Substitutions in a nanobody against a plant UBA domain

The target was a UBA domain-containing protein from Pentapetalae: MSRQTSPGSSGDPIADKYITSGLNRDAVPLAVANFGDNPTKVREFADHYTRLRDMGFSSNAVGEALLMFDNDTEKALAYLLNNSS

The starting binder was a 126-residue nanobody: DVQLVESGGGLVQAGGSLRLSCAASGFTFSKAPMYWGRQAPGKGREWVSGIDSDDTLKAYASSVKGRFTISRDNAKNTLYLQMNNLKPEDTALYYCVKPKHKGVTRFDLDDEYQYWGQGTQVTVSS

Co-folded model of the target and the binder:
């Protein structure tokens, strides 16, 4: 049975704020850890993360690639395509 | 149910151009990311290019960047690859590719994770 979950139950109030606002729960902790409480950068990162996840890459690979290339999704995708296992 | 049918391959001299098409059916094309892959004779498959569902994110393997352009027409359920300045090393069977599921943990050459078309042959003579 589905239940309404608390979408921001990460133990980090900053991350919880962004998750509760609708941003990807897997992306937000990475974004906050790397950019702090910066709404513009956190939202940008979460959006790019979701796009690459929708293209079929694993959570860990997407996060690593985006951070490696300063949140440049085109460079991150090219890296993921060339370094797929 | 998913069908991917590539066309537009052929024999071309080095420096020439070709445009590949992939007619897609059996799924909601406008919601799916799409890829081109290729396999040279006696070699493994490799990724060439990818495009997201709304045509806003595109990427290319380093070996083709600047020469190939991926595009899609969601109204026609068609994926394209424009190939310019072709080189003999571009000779391969070119495949249209669709992931089976969101969030797969890996891309590999196994049919378990991807739908692959039958391919269209591109042969570049020197």
């Amino acid at each position: 049975m589905s239940r309404q979950t608390s979408p921001g139950s990460s133990g980090d109030p900053i991350a919880d704020k962004y998750i509760t606002s609708g941003l990807n729960r897997d992306a937000v902790p990475l974004a906050v850890a790397n950019f702090g409480d910066n709404p513009t950068k956190v939202r940008e990162f979460a959006d790019h993360y979701t796009r690459l996840r929708d293209m079929g890459f694993s959570s860990n690979a997407v996060g690593e690639a985006l951070l490696m290339f300063d949140n440049d999704t085109e460079k991150a995708l090219a890296y993921l395509l060339n370094n797929s296992s | 149910d998913v069908q991917l049918v590539e066309s537009g391959g052929g024999l071309v001299q080095a420096g020439g151009s070709l445009r590949l098409s992939c007619a897609a059916s059996g799924f909601t094309f406008s919601k799916a990311p799409m890829y081109w892959g290729r396999q040279a004779p006696g070699k493994g498959r490799e990724w060439v290019s990818g495009i997201d569902s709304d045509d806003t994110l595109k990427a290319y393997a380093s070996s083709v960047k600047g020469r190939f352009t991926i595009s899609r027409d969601n109204a026609k359920n068609t994926l394209y690859l424009q190939m310019n300045n072709l080189k003999p090393e571009d000779t391969a069977l070119y495949y249209c590719v669709k992931p089976k599921h969101k969030g797969v943990t890996r891309f590999d050459l196994d049919d378990e994770y991807q739908y692959w078309g039958q391919g269209t042959q591109v042969t570049v003579s020197s």

The site was largely helical, with target Met55, Leu77 and Leu81 forming a hydrophobic patch flanked by Arg51 and a loop from Gly56 to Ser58. Numbering is sequential, not by an antibody scheme, and residues belong to the binder unless assigned to the target. All structures, and all verdicts on whether binding rose, fell or held, came from computation rather than measurement. Each trial was compared with the working design, the best so far.

With Lys31Tyr, Asp52Leu and Lys102Gly, the first variant was predicted to grip the target less well. Asp52 in CDR2 had rested against target Met55, while the lysines contributed little contact. The variant could not be placed reliably, leaving the cause open.

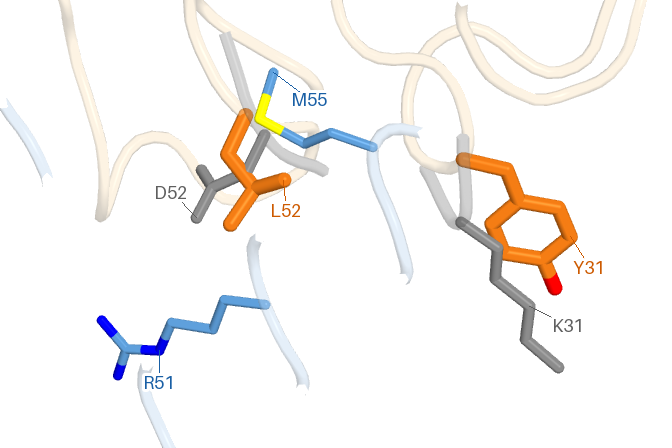
Asp52Leu and Lys31Tyr near target Arg51 and Met55, with old side chains gray, new ones orange and target residues blue. Dashes in these pictures mark polar contacts in a single prediction; a bond that most other predictions lack is treated as absent in the text.

Asp52Pro and Thr56Ser sent predicted binding far down. Thr56, also in CDR2, had hydrogen-bonded to target Arg51. No dependable pose emerged, but serine retains a hydroxyl, whereas proline restricts the backbone and may have distorted the loop.

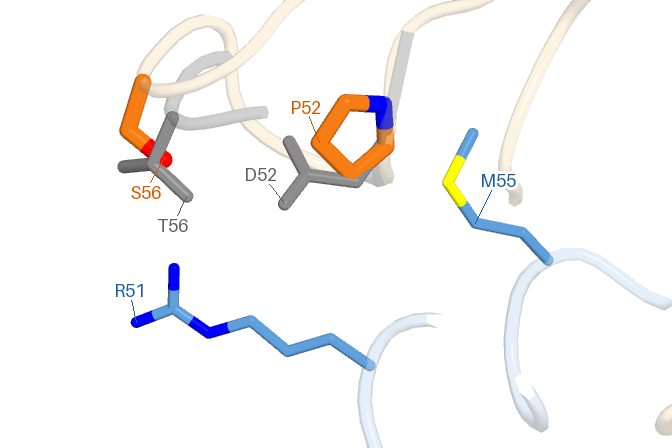
Asp52Pro and Thr56Ser, overlaid on the earlier pose, near target Arg51 and Met55.

Modelled binding after Pro33Tyr and Ala59Ser moved sharply downward. Pro33 in CDR1 had touched target Met55, and Ala59 in CDR2 target Leu77 and Ala78. Added bulk or polarity might have disturbed these nonpolar contacts, although the variant's placement was uncertain.

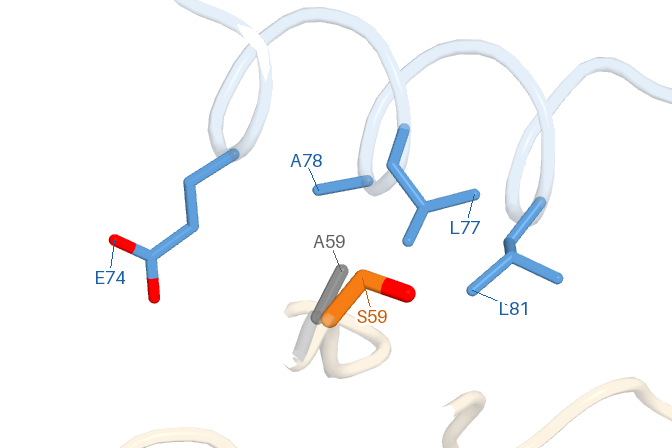
Ala59Ser, overlaid on the earlier pose, near target Glu74, Leu77, Ala78 and Leu81.

The variant carrying Tyr35Arg, Gly50Leu and Lys58Arg was predicted to bind more weakly. Tyr35 in CDR1 had hydrogen-bonded to the backbone of target Met55 and packed against that residue and target Leu81; the other two only grazed the surface. Arginine could suit that patch poorly, but no trustworthy pose was available to check.

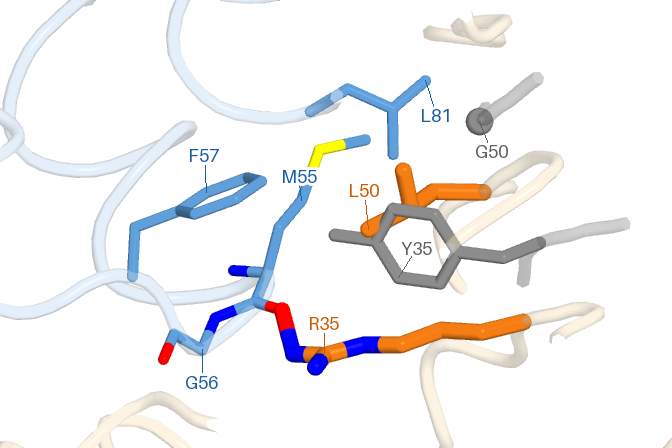
Tyr35Arg and Gly50Leu near target Met55, Gly56, Phe57 and Leu81.

Gly50Val, placed alone in the working design, shifted predicted binding favorably. Where glycine in CDR2 had scarcely reached the patch, valine packed against target Leu77 and Leu81. It probably filled a hydrophobic gap, outweighing the loss of Tyr35's packing on target Met55. Val50 was carried forward.

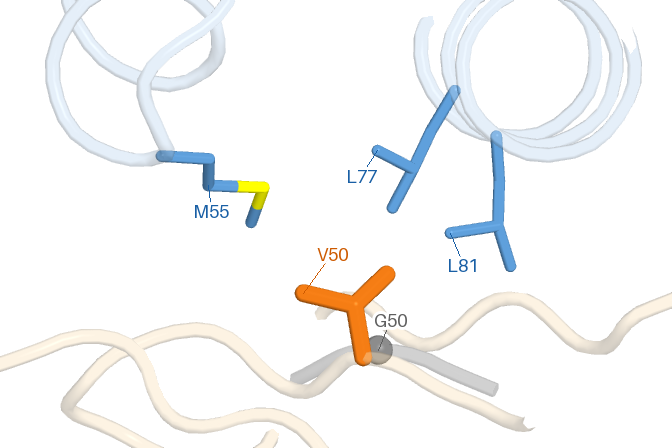
Gly50Val beside target Met55, Leu77 and Leu81.

Incorporating Asp54Thr, Thr56Asp and Lys102Asn boosted predicted affinity. The salt bridge to target Arg51 passed from position 54 to Asp56, replacing threonine's hydrogen bond. In CDR3, Asn102 gave up lysine's packing and salt bridge with target Asp54. A better-placed carboxylate may explain the gain, though no substitution was isolated. All three were kept.

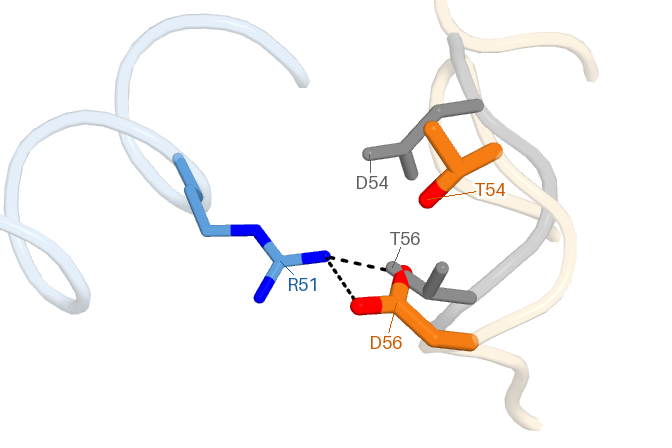
Thr56Asp and Asp54Thr beside target Arg51.

With Tyr35Lys, Ala59Tyr and Phe107Trp, the modelled grip was far poorer, and no convincing pose was found. Phe107 in CDR3 had lain against target Phe57, Leu81 and Ser84. Larger side chains at 59 and 107 might have crowded the interface, while Tyr35's hydrogen-bonding hydroxyl was removed.

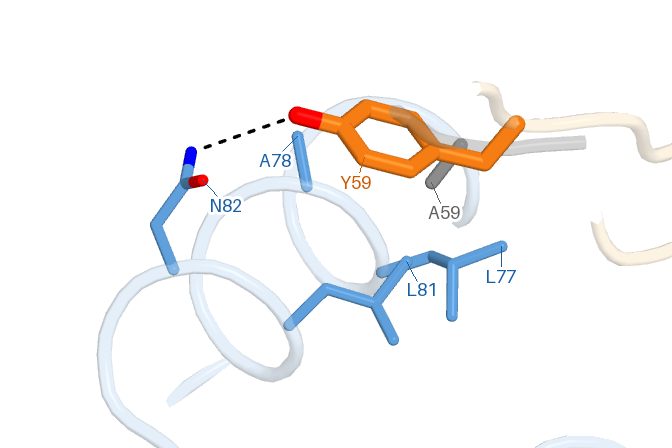
Ala59Tyr near target Leu77, Ala78, Leu81 and Asn82.

Pro33Ala, Leu57Tyr and Phe107Tyr took predicted binding steeply down. Leu57 in CDR2 had nestled among target Arg51, Met55, Thr73, Glu74 and Leu77, a space that may not accommodate tyrosine. With three packing residues changed and the pose unresolved, blame could not be assigned.

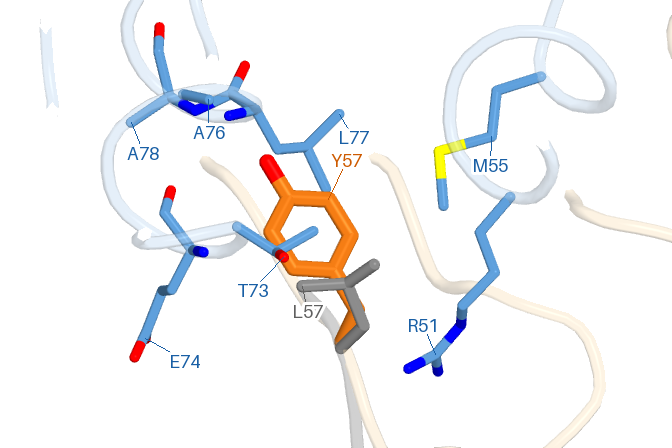
Leu57Tyr, overlaid on the earlier pose, near target Arg51, Met55, Thr73, Glu74 and Leu77.

Computed binding after Ile51Asp and Asp56Tyr fell a long way. Tyrosine could not reproduce Asp56's salt bridge to target Arg51. Ile51 had no stable target contact, but this position usually faces the nanobody's core, where charge is costly. Lacking a reliable pose, both explanations remained conjecture.

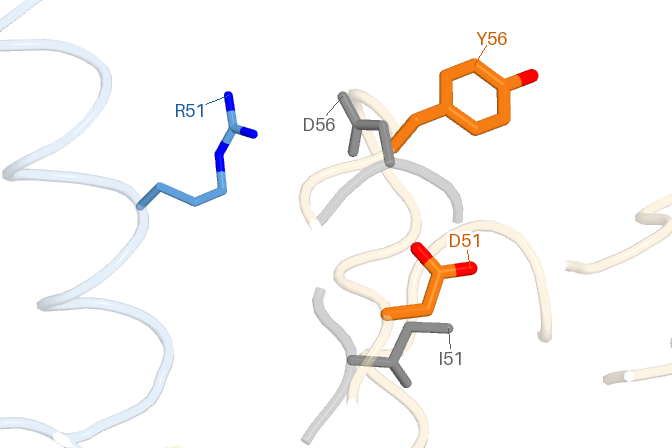
Asp56Tyr and Ile51Asp near target Arg51.

The Val50Ile, Leu57Thr and Thr105Leu variant was predicted to bind far more weakly, and its position was unclear. Shorter, polar threonine may have forfeited Leu57's broad packing. Alternatively, extra bulk may have hurt at Val50, against the target's leucines, or at Thr105 in CDR3, against target Gly56.

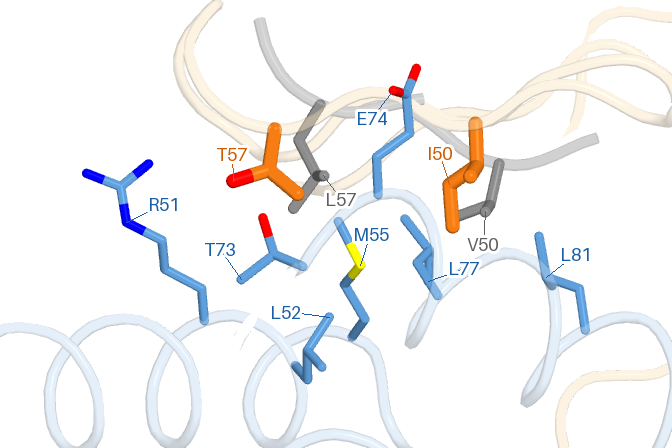
Leu57Thr and Val50Ile near target Arg51, Met55, Glu74, Leu77 and Leu81.

Asn102Pro and Asp108Ser together shifted predicted binding unfavorably. Proline brushed target Arg53, Asp54 and Gly56, Phe107 gained packing on target Gly56, and position 108 stayed clear of the target. These contacts did not explain the decline.

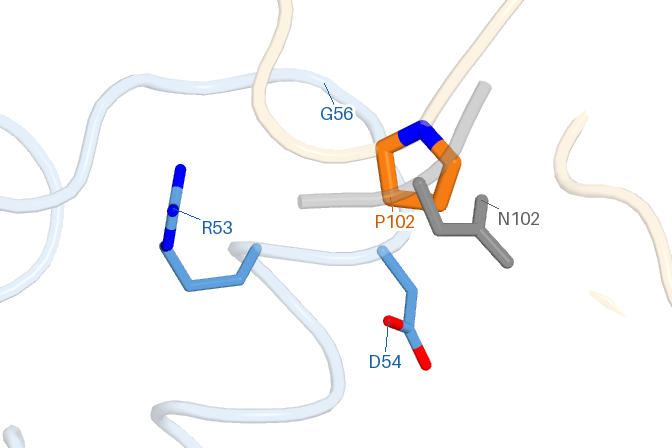
Asn102Pro near target Arg53, Asp54 and Gly56.

Incorporating Ala59Val reduced predicted affinity. Valine added target Glu74 to alanine's contacts, while Trp47 and Arg106 gained hydrogen bonds to target Asn82 and Ser84, respectively. However, Asp52 and Leu57 lost their packing on target Met55, and Leu57 also left target Arg51. The larger side chain seemingly levered CDR2 away from more valuable contacts.

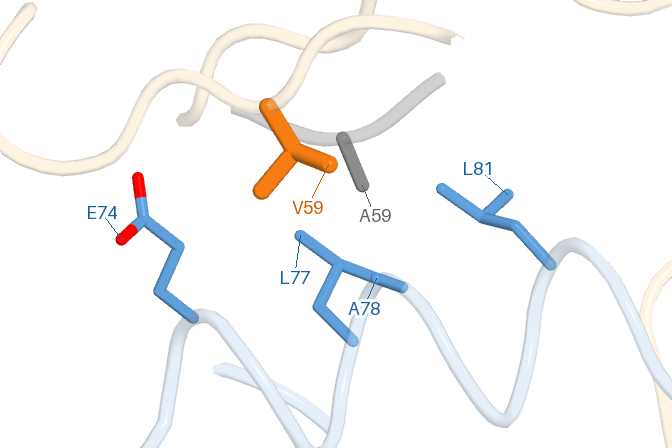
Ala59Val beside target Glu74, Leu77, Ala78 and Leu81.

With Asp56Asn and Asn102Phe, the binder was expected to hold the target much less well. Neutral Asn56 only skimmed target Arg51, and Leu57 lost target Met55, although Phe102 packed against target Asp54. Since asparagine resembles aspartate in shape, the missing charge was a plausible cause.

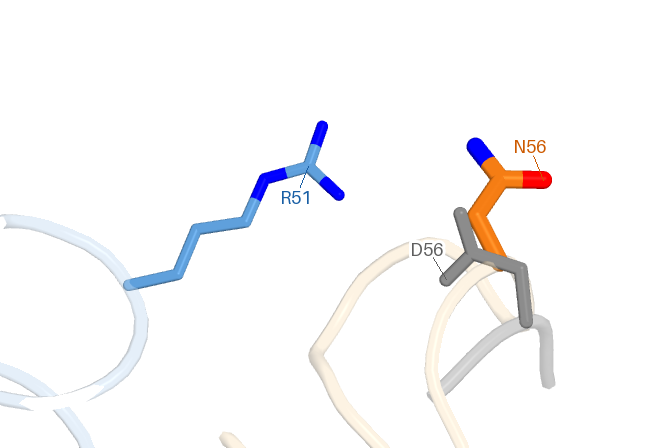
Asp56Asn beside target Arg51.

Tyr35Glu, Asp52Gln and Pro99Thr drove predicted binding far down, leaving no credible pose. Asp52 had by now formed its own salt bridge with target Arg51, which glutamine could not retain. Glutamate also replaced the aromatic ring beside target Met55, while Pro99 in CDR3 had made only glancing contact.

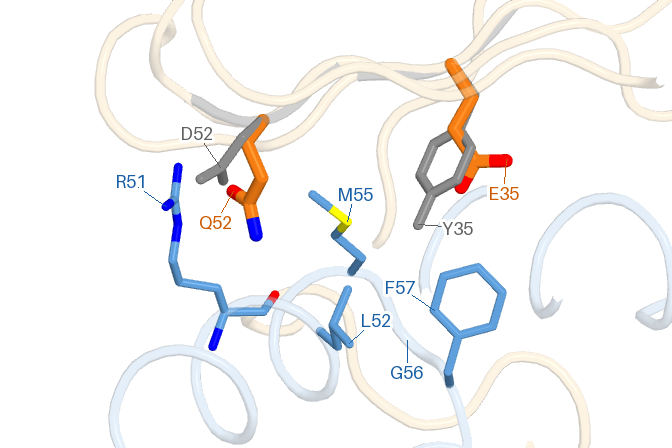
Tyr35Glu and Asp52Gln, overlaid on the earlier pose, near target Arg51, Met55 and Phe57.

Modelled binding after Asn102Pro and Thr105Gly moved sharply upward. Pro102 lightly touched target Arg53 through Gly56. Gly105 traded threonine's packing on target Gly56 for light contact along that loop, and Val50 gained packing on target Met55. Because Pro102 had earlier accompanied a decline, glycine, alone or with proline, may have let CDR3 settle better. Both entered the working design.

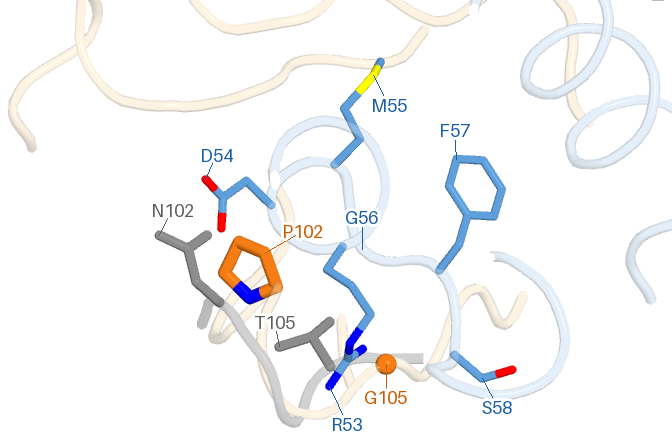
Thr105Gly and Asn102Pro along target Arg53 to Ser58.

The Asp52Glu and Thr54Val variant was a weaker predicted binder. Glutamate preserved both the salt bridge to target Arg51 and the packing on target Met55, while valine lost threonine's faint touch on that arginine. Such similar contacts offered little explanation.

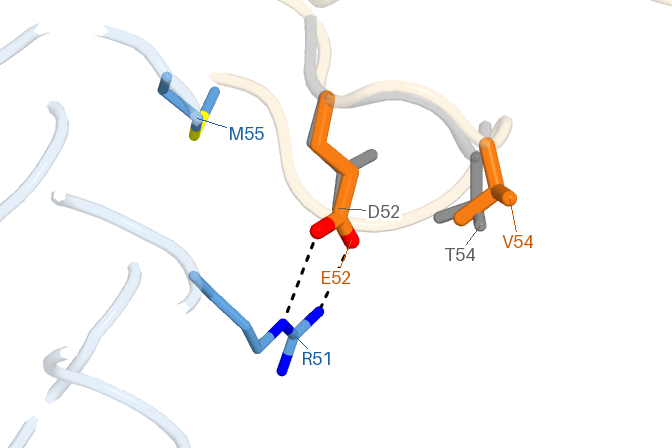
Asp52Glu and Thr54Val near target Arg51 and Met55.

Ala59Asn and Pro102Arg shifted predicted binding very unfavorably. Asn59 packed on target Leu77 and Leu81 rather than Leu77 and Ala78, and Arg102 made no lasting contact. Pro33 gained target Asp54, but Asp52 lost target Met55, and framework Tyr60 and Ser62 lost backbone hydrogen bonds to target Asn82. Again, bulk at 59 may have displaced its neighbors.

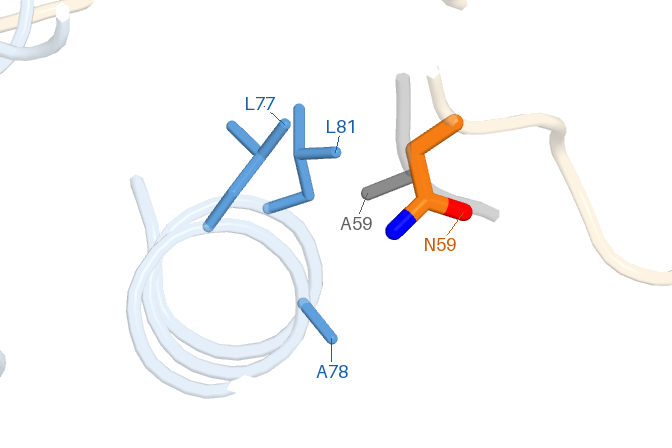
Ala59Asn beside target Leu77, Ala78 and Leu81.

Incorporating Leu109Arg greatly reduced predicted affinity. Leu109 in CDR3 had no persistent target contact, and arginine merely grazed target Ser85. Tyr35 and Pro102 gained packing, but Val50 lost target Met55 and Phe107 lost target Leu81. The leucine therefore probably helped indirectly, by supporting the loop's shape.

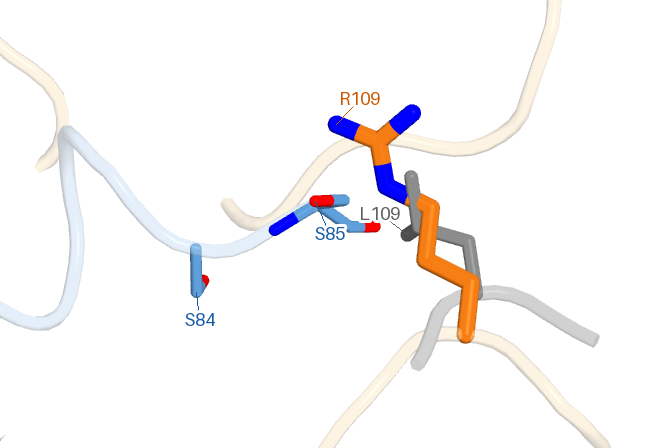
Leu109Arg near target Ser84 and Ser85.

With Gly103Thr and Leu109Met, the computed grip was weaker. Threonine lost Gly103's backbone hydrogen bond to target Arg53, and Met109 stayed off the target. Contacts shifted much as with Arg109, including the same losses at Val50 and Phe107, again suggesting a shaping role for leucine.

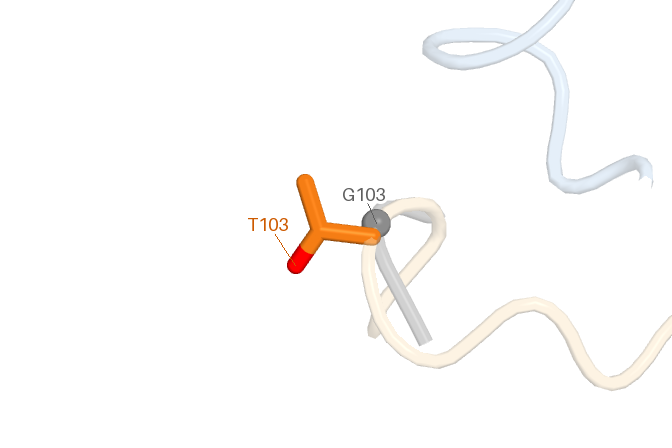
Gly103Thr, with no target residue close enough to draw.

The best design overall came from the fifteenth trial and combined Gly50Val, Asp54Thr, Thr56Asp, Lys102Pro and Thr105Gly. It was confidently posed and predicted to bind far better than the start: DVQLVESGGGLVQAGGSLRLSCAASGFTFSKAPMYWGRQAPGKGREWVSVIDSTDDLKAYASSVKGRFTISRDNAKNTLYLQMNNLKPEDTALYYCVKPKHPGVGRFDLDDEYQYWGQGTQVTVSS

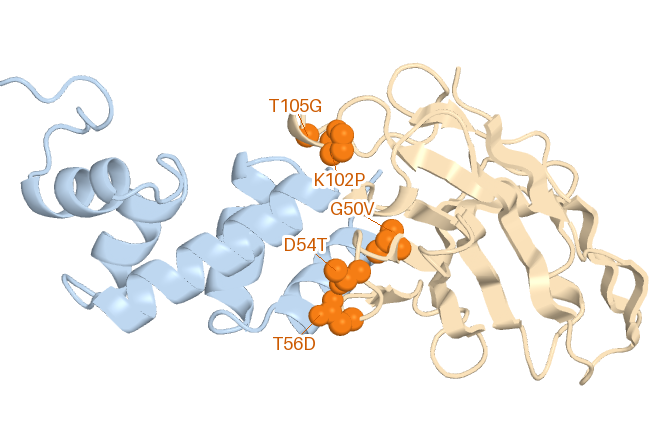
The final complex, with target pale blue, binder pale orange and substituted side chains as orange spheres.

The predictions favored closely fitting nonpolar side chains over target Met55, Leu77 and Leu81: valine at 50, leucine at 57 and a small alanine at 59, surrounded by Pro33, Trp47 and Phe107. They favored Tyr35 hydrogen-bonding to the backbone of target Met55, and aspartates at 52 and 56 pairing with target Arg51. Backbone hydrogen bonds from Tyr60 and Ser62 to target Asn82, and from Gly103 to target Arg53, completed the interface. In CDR3, they preferred Pro102 paired with Gly105, and leucine retained at 109.

The clearest things to avoid, each tested alone, were enlarging Ala59 to valine and putting arginine at 109. Neutralizing either aspartate, charging position 35, replacing Leu57 or growing position 50 beyond valine also looked unfavorable in the predictions, though only in combination with other substitutions.